# A helical minibinder against a polyhydroxyalkanoic acid system protein

Target, from Planctomycetia (possibly one domain of the protein): MPKVSVHVAHDKQPDDALAIVQPALEKTVRDFQGRDLEVDWQDTRGTFSFKSMAFTIKGHVAIQDEAVVVDIDLPFAAMMFKEKAEKALKKNISRAFEQA

Starting binder: SLEEFFKKAIANFITSVYKELKNEGIKVSESIEEILYYFKNGEYEKLKKALKKILKQAKKKGAPEEIIEMLEELIDIAKELIKQ

Folding the sequences together gives this model.
């Protein structure tokens, strides 16, 4: 099963990093015409899911001391979106931390 | 467009599933042409029904678990297309 894994460095406190990452994730979901985004945070780790077209996309976000790590499980049929997803996610998260 | 990309992704995935079935020597009752026709013409209930039949045949013929997972993914896609 194809996976997307993105690491973005940050220098924020955990709560501040979480507040920055949430909108960046929401923007990435919108970039892929996503709907029904659900995020369940437990401290600094979150699980999320959304739907895009006929795909159900699930993933995990972890706010570490010096980096944000996002992992997405792509359906087999969505493998051709892997590079697009990696680029969009990295761009949106990086920009969010730069503008904070 | 993203929708065109989406449709191409599904058509390619259908083709890949049939290649894997052929590689394993597993013959199924619906042809790739029938499945692609249902998908391309929005016959999503027929698509779902045919895929479920193919899944049952593949399981009976001892298809590898990966092929079973691919067929289950296709069935899930068909279910979502029906909801739209």

The site is largely hydrophobic. The target's Met53, Ala54 and Phe55 lie beside a loop carrying Pro75, Phe76 and Ala77, which leads into a helix with Met80, Phe81 and Lys84. Target Phe32, Gln33, Arg35 and Lys51 also take part. The binder meets this surface mainly with helices 1 and 4.

All structures and outcomes here come from computational prediction, and none is measured. Each mutant is built on and compared with the reference, meaning the best design so far.

## Helix 1 near target Met80

F6M/A9S changes the binder's Phe6, which rests on target Met53, Ala54 and Phe55, and Ala9, which touches target Met80. The modelled interaction gets much stronger, and this mutant becomes the reference. Met6 keeps the old contacts and also reaches Phe81, while Ser9 stays against Met80 and hydrogen bonds to the backbone of Ala77. A flexible chain may fit better than a rigid ring, and a small hydroxyl can satisfy exposed backbone, but the two contributions cannot be separated.

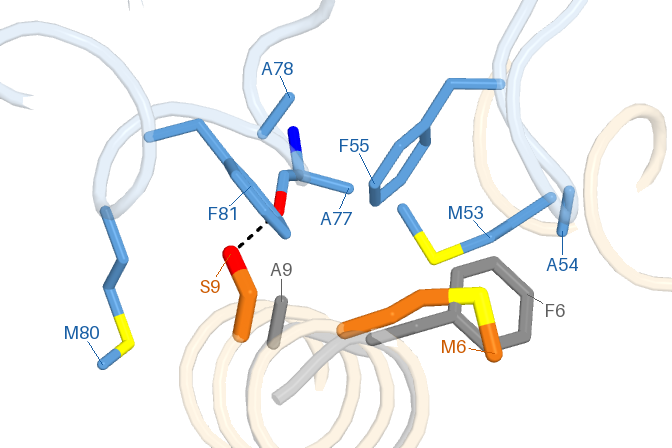
F6M/A9S, with old side chains in gray, new ones in orange and target residues, including Met53, Phe55, Ala77, Met80 and Phe81, in blue. Each close-up shows one of several predicted models, with close polar atoms joined by dashes; the text counts only contacts that most of the models share.

F5K puts a charge in place of a ring that lies against target Met80, Phe81 and Lys84. It ranks worse. Lys5 touches only Phe81, and binder Met6 loses its contact with that residue. Lysine probably covers this greasy patch poorly, and it may be repelled by Lys84.

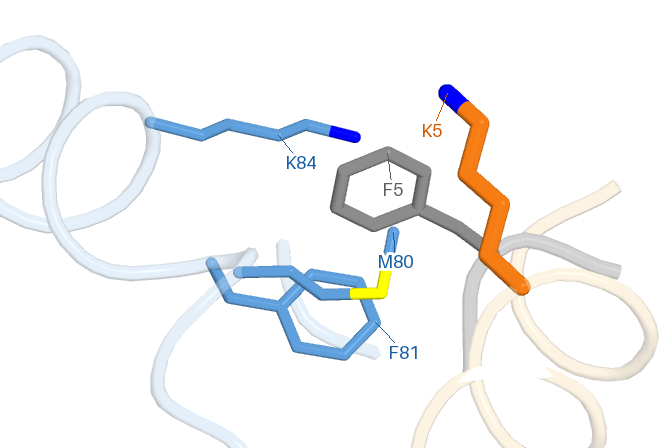
F5K beside target Met80, Phe81 and Lys84.

## The Phe76 loop and the charged edge

F13Y/E73N alters two binder residues facing one target loop. Phe13 contacts Phe76 and Ala77, while Glu73 lies against Pro75 and Phe76 and hydrogen bonds to the backbone of Phe76 and Ala77. Predicted binding is sharply reduced. The mutant cannot be placed reliably, so there are no new contacts to read. Losing the carboxylate is a plausible cause, but the added hydroxyl at 13 could also matter.

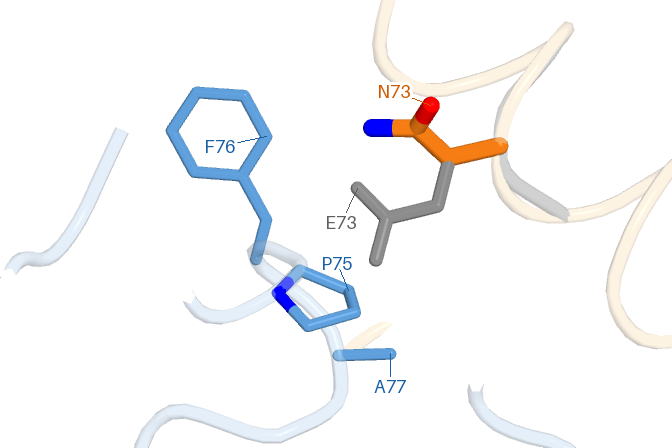
E73N, with the mutant laid onto the earlier design's pose, near target Pro75, Phe76 and Ala77.

F13L changes only the ring facing target Phe76 and Ala77. This is computed to be strongly unfavorable. Leu13 still touches both, and binder Met70 picks up Phe76, but binder Phe5 loses Lys84 and Ser9 loses its packing against Met80. The branched side chain may shift how helix 1 sits, although the local contacts do not explain so large a drop.

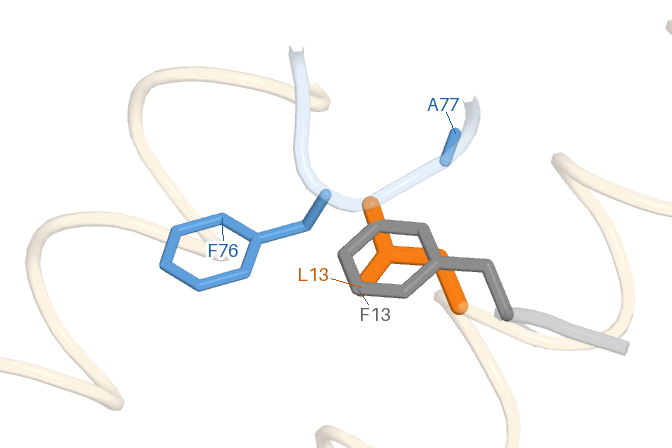
F13L next to target Phe76 and Ala77.

E80R reverses the charge of binder Glu80, which forms salt bridges with target Arg35 and Lys51 and touches Ala54. The mutant ranks far worse. Arg80 keeps Ala54 and finds a hydrogen bond to Thr56, but the salt bridges are gone. A positive charge beside these basic residues likely costs more than the new bond returns.

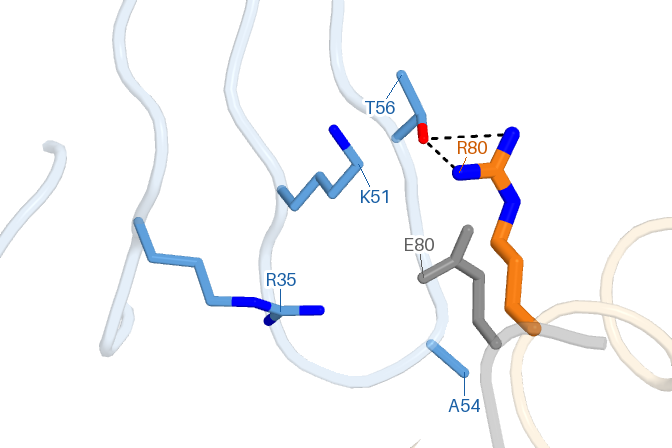
E80R among target Arg35, Lys51, Ala54 and Thr56.

E73D shortens the binder glutamate that leans on target Pro75 and Phe76 and bonds to the loop's backbone. The modelled interaction gets much weaker, and the prediction settles on no dependable arrangement. Since the charge is unchanged, reach is the likely issue. Aspartate is one methylene shorter and may fall short of the backbone NH groups of Phe76 and Ala77.

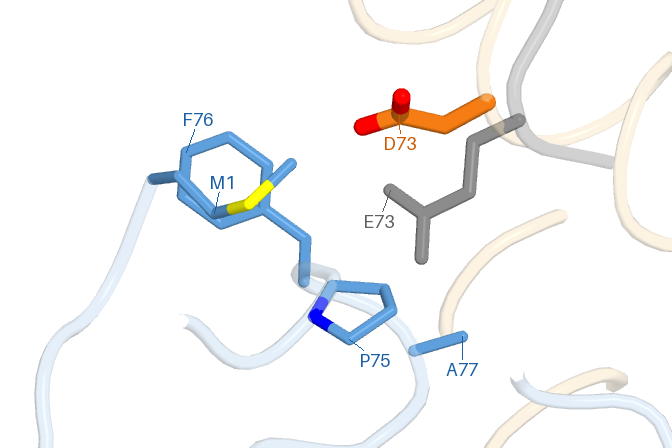
E73D with target Met1, Pro75, Phe76 and Ala77.

## Along helix 1

L2N makes a polar residue of binder Leu2, which nestles against target Phe32, Gln33 and Met53. Predicted binding falls steeply. Asn2 hydrogen bonds to Gln33 and still touches Met53, but it gives up Phe32. Binder Phe5 also loses Lys84, and Met6 loses Phe81. An exposed hydrogen bond, competing with water, seems a poor trade for hydrophobic packing.

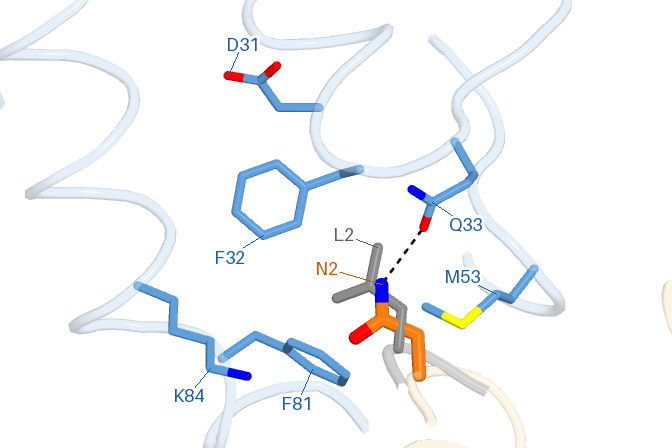
L2N near target Phe32, Gln33 and Met53.

F5L swaps the ring against target Met80, Phe81 and Lys84 for a smaller aliphatic group. It ranks better and takes over as the reference. Leu5 keeps Met80 and Phe81 and lets go of Lys84, while binder Ser9 gains a hydrogen bond to the backbone of Met80. Unlike lysine, leucine keeps the patch nonpolar, and its smaller size may let the helix settle closer.

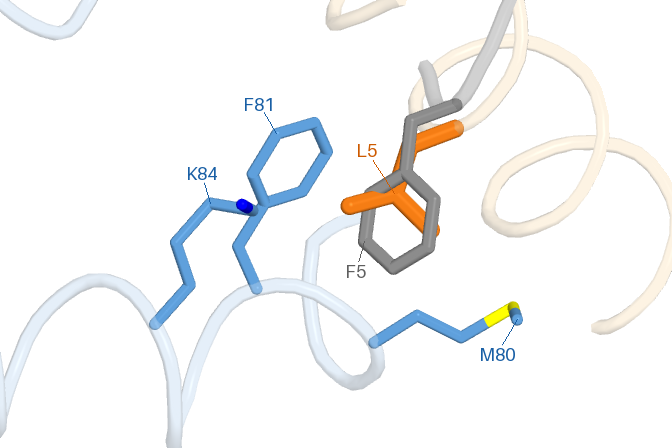
F5L against target Met80, Phe81 and Lys84.

L2V/F13M changes the binder's contacts with target Phe32, Gln33 and Met53 at one end of helix 1 and with Phe76 and Ala77 farther along. The pair is computed to be highly unfavorable, and the binder's position becomes uncertain. Valine may be too short at 2, or methionine may fit poorly at 13. Neither is tested alone.

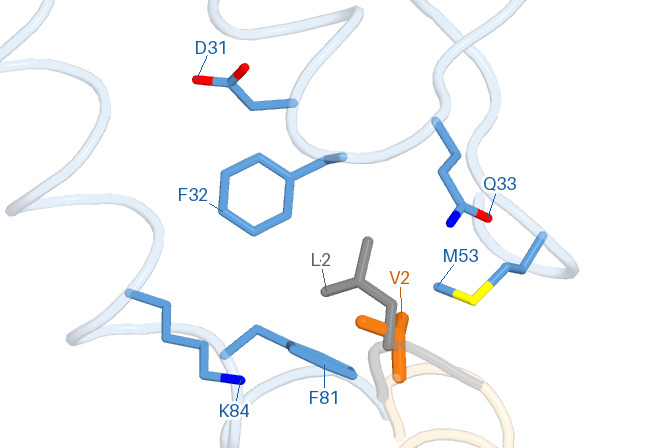
L2V with target Phe32, Gln33, Met53 and Phe81.

I10V trims a methyl group from binder Ile10, which touches target Phe55. Predicted binding is essentially unchanged, so the reference keeps isoleucine. Val10 still reaches Phe55, though binder Leu2 loses Met53 and Met6 loses Ala54. The extra methyl apparently adds little.

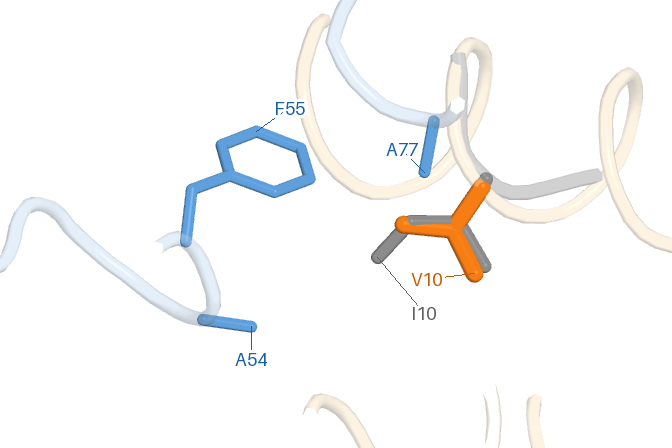
I10V near target Ala54, Phe55 and Ala77.

F13S replaces the ring on target Phe76 and Ala77 with a small polar side chain. The modelled interaction gets stronger, making this the new reference. Ser13 touches the same residues, and binder Met70 gains Phe76. That gain also appears with F13L, so it cannot explain the difference. Perhaps serine leaves the loop more room, but the contacts do not show why phenylalanine ranks between serine and leucine.

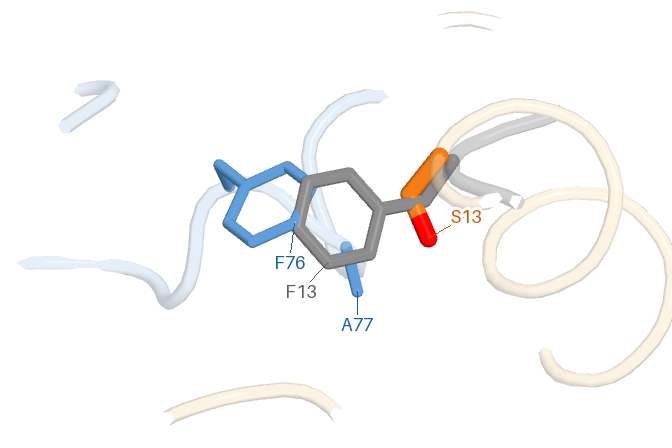
F13S facing target Phe76 and Ala77.

## Helices 1 and 4 and the C-terminus

I77T/E80D shrinks two side chains on helix 4: Ile77, which contacts target Phe55, and Glu80, which pairs with Arg35 and Lys51 and touches Ala54. This mutant ranks much worse. Thr77 only grazes Ala54, Phe55 and Ala77. Asp80 keeps Ala54 and bonds to Thr56, but forms no salt bridge. Binder Glu73 also loses Pro75, and Gln84 loses its bond to the Met53 backbone. Poorer packing, a shorter acid or both could be responsible.

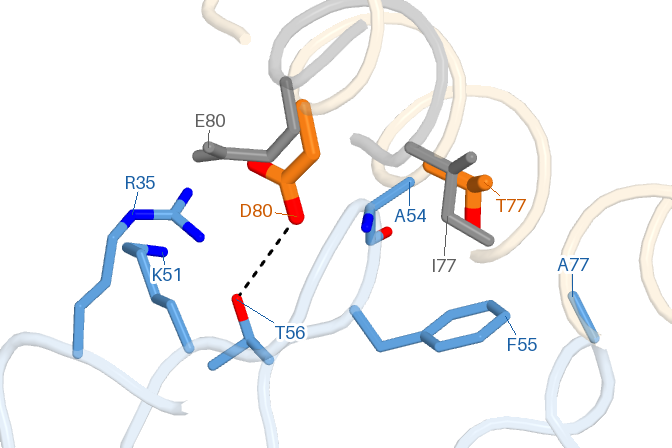
I77T/E80D with target Arg35, Lys51, Ala54, Phe55 and Thr56.

S13V/L81Y enlarges binder Ser13, beside target Phe76 and Ala77, and Leu81, which touches Ala54. Predicted binding is greatly reduced. Both new residues keep those partners, but contacts shift elsewhere. Binder Leu2 trades Phe32 for Phe81, Lys8 loses Met80, and Ser9 loses its bond to the Met80 backbone. Added bulk at either position may displace the binder.

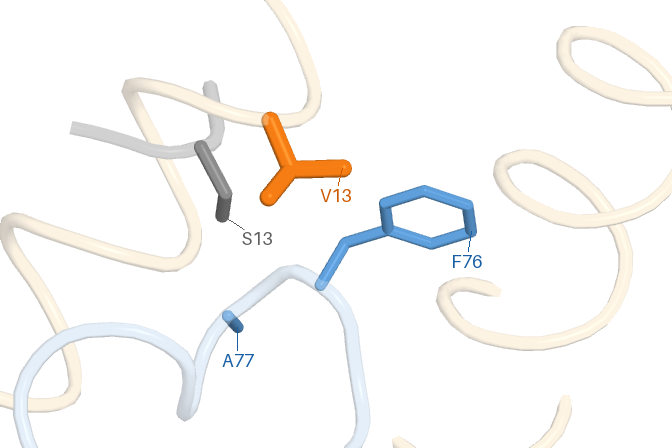
S13V beside target Phe76 and Ala77.

M6P/E73R replaces binder Met6, set among target Met53, Ala54, Phe55 and Phe81, and Glu73, which bonds to the Phe76 loop. The result is computed to be very unfavorable, with no trustworthy placement of the binder. Either mutation might suffice: proline disrupts helical hydrogen bonding, and the arginine side chain cannot accept hydrogen bonds from backbone NH groups.

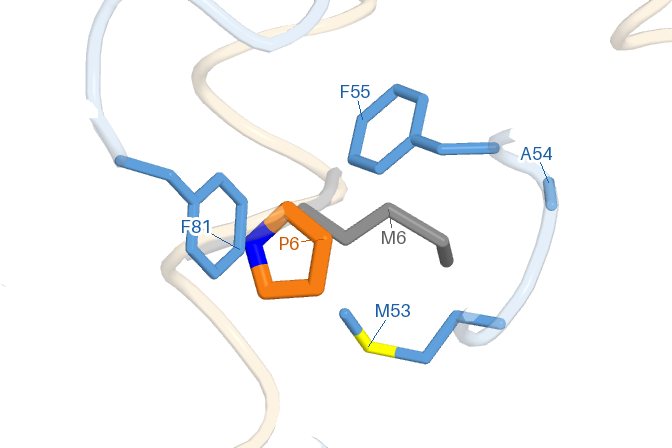
M6P, with the mutant laid onto the earlier design's pose, near target Met53, Ala54, Phe55 and Phe81.

Q84M changes the binder's C-terminal residue, which hydrogen bonds to the backbone of target Met53. It ranks about the same, and glutamine stays. Met84 lies against Met53 and Ala54 instead. Packing may offset the lost bond, or this terminal position may simply matter little.

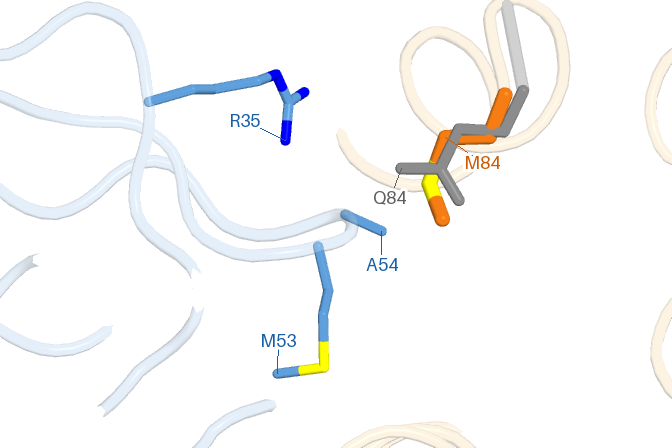
Q84M near target Arg35, Met53 and Ala54.

L5Y puts a ring back where binder Leu5 meets target Met80 and Phe81. The modelled interaction gets weaker. Tyr5 keeps both and reaches Lys84, as phenylalanine does. With both aromatics ranking below leucine, a compact nonpolar group seems to matter more than touching Lys84.

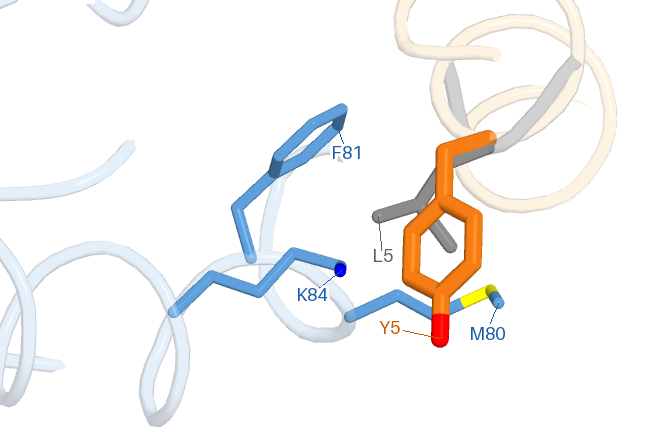
L5Y against target Met80, Phe81 and Lys84.

## The interface as a whole

The best design carries F5L/F6M/A9S/F13S. It ranks far better than the starting binder, and its interface is predicted with confidence.

Final binder: SLEELMKKSIANSITSVYKELKNEGIKVSESIEEILYYFKNGEYEKLKKALKKILKQAKKKGAPEEIIEMLEELIDIAKELIKQ

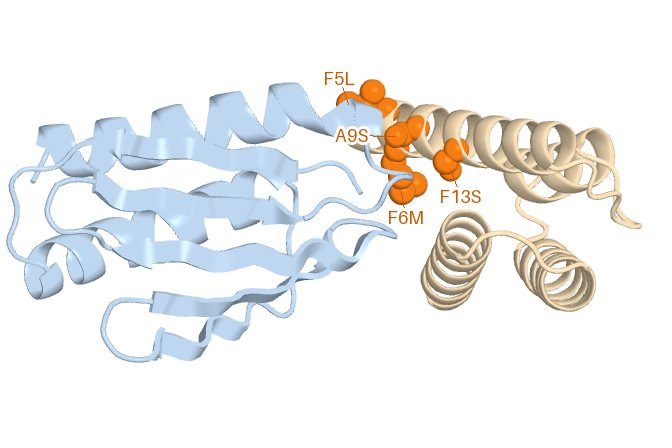
The final complex, with the target in pale blue, the binder in pale orange and side chains that differ from the start as orange spheres.

On helix 1, the predictions favor medium-sized hydrophobic side chains: Leu2 against target Phe32 and Met53, Leu5 against Met80 and Phe81, and Met6 between Phe55 and Phe81. They also favor small residues near the target loop, with Ser9 bonding to the backbone of Ala77 and Met80, and Ser13 beside Phe76. The support for Met6 and Ser9 applies only to the pair.

On helix 4, they favor keeping both glutamates, Glu73 for the backbone of target Phe76 and Ala77 and Glu80 for Arg35 and Lys51. Ile77 and Leu81 cover target Phe55 and Ala54, though neither is tested alone. Binder position 10 tolerates valine, and 84 tolerates methionine.

The computed results argue against asparagine at binder position 2, lysine or an aromatic ring at 5, leucine at 13, a shorter acid at 73 and a positive charge at 80. Although the site is hydrophobic, the favored design has shed three interface phenylalanines, which suggests that close fit and well-placed polar groups count for more here than bulk.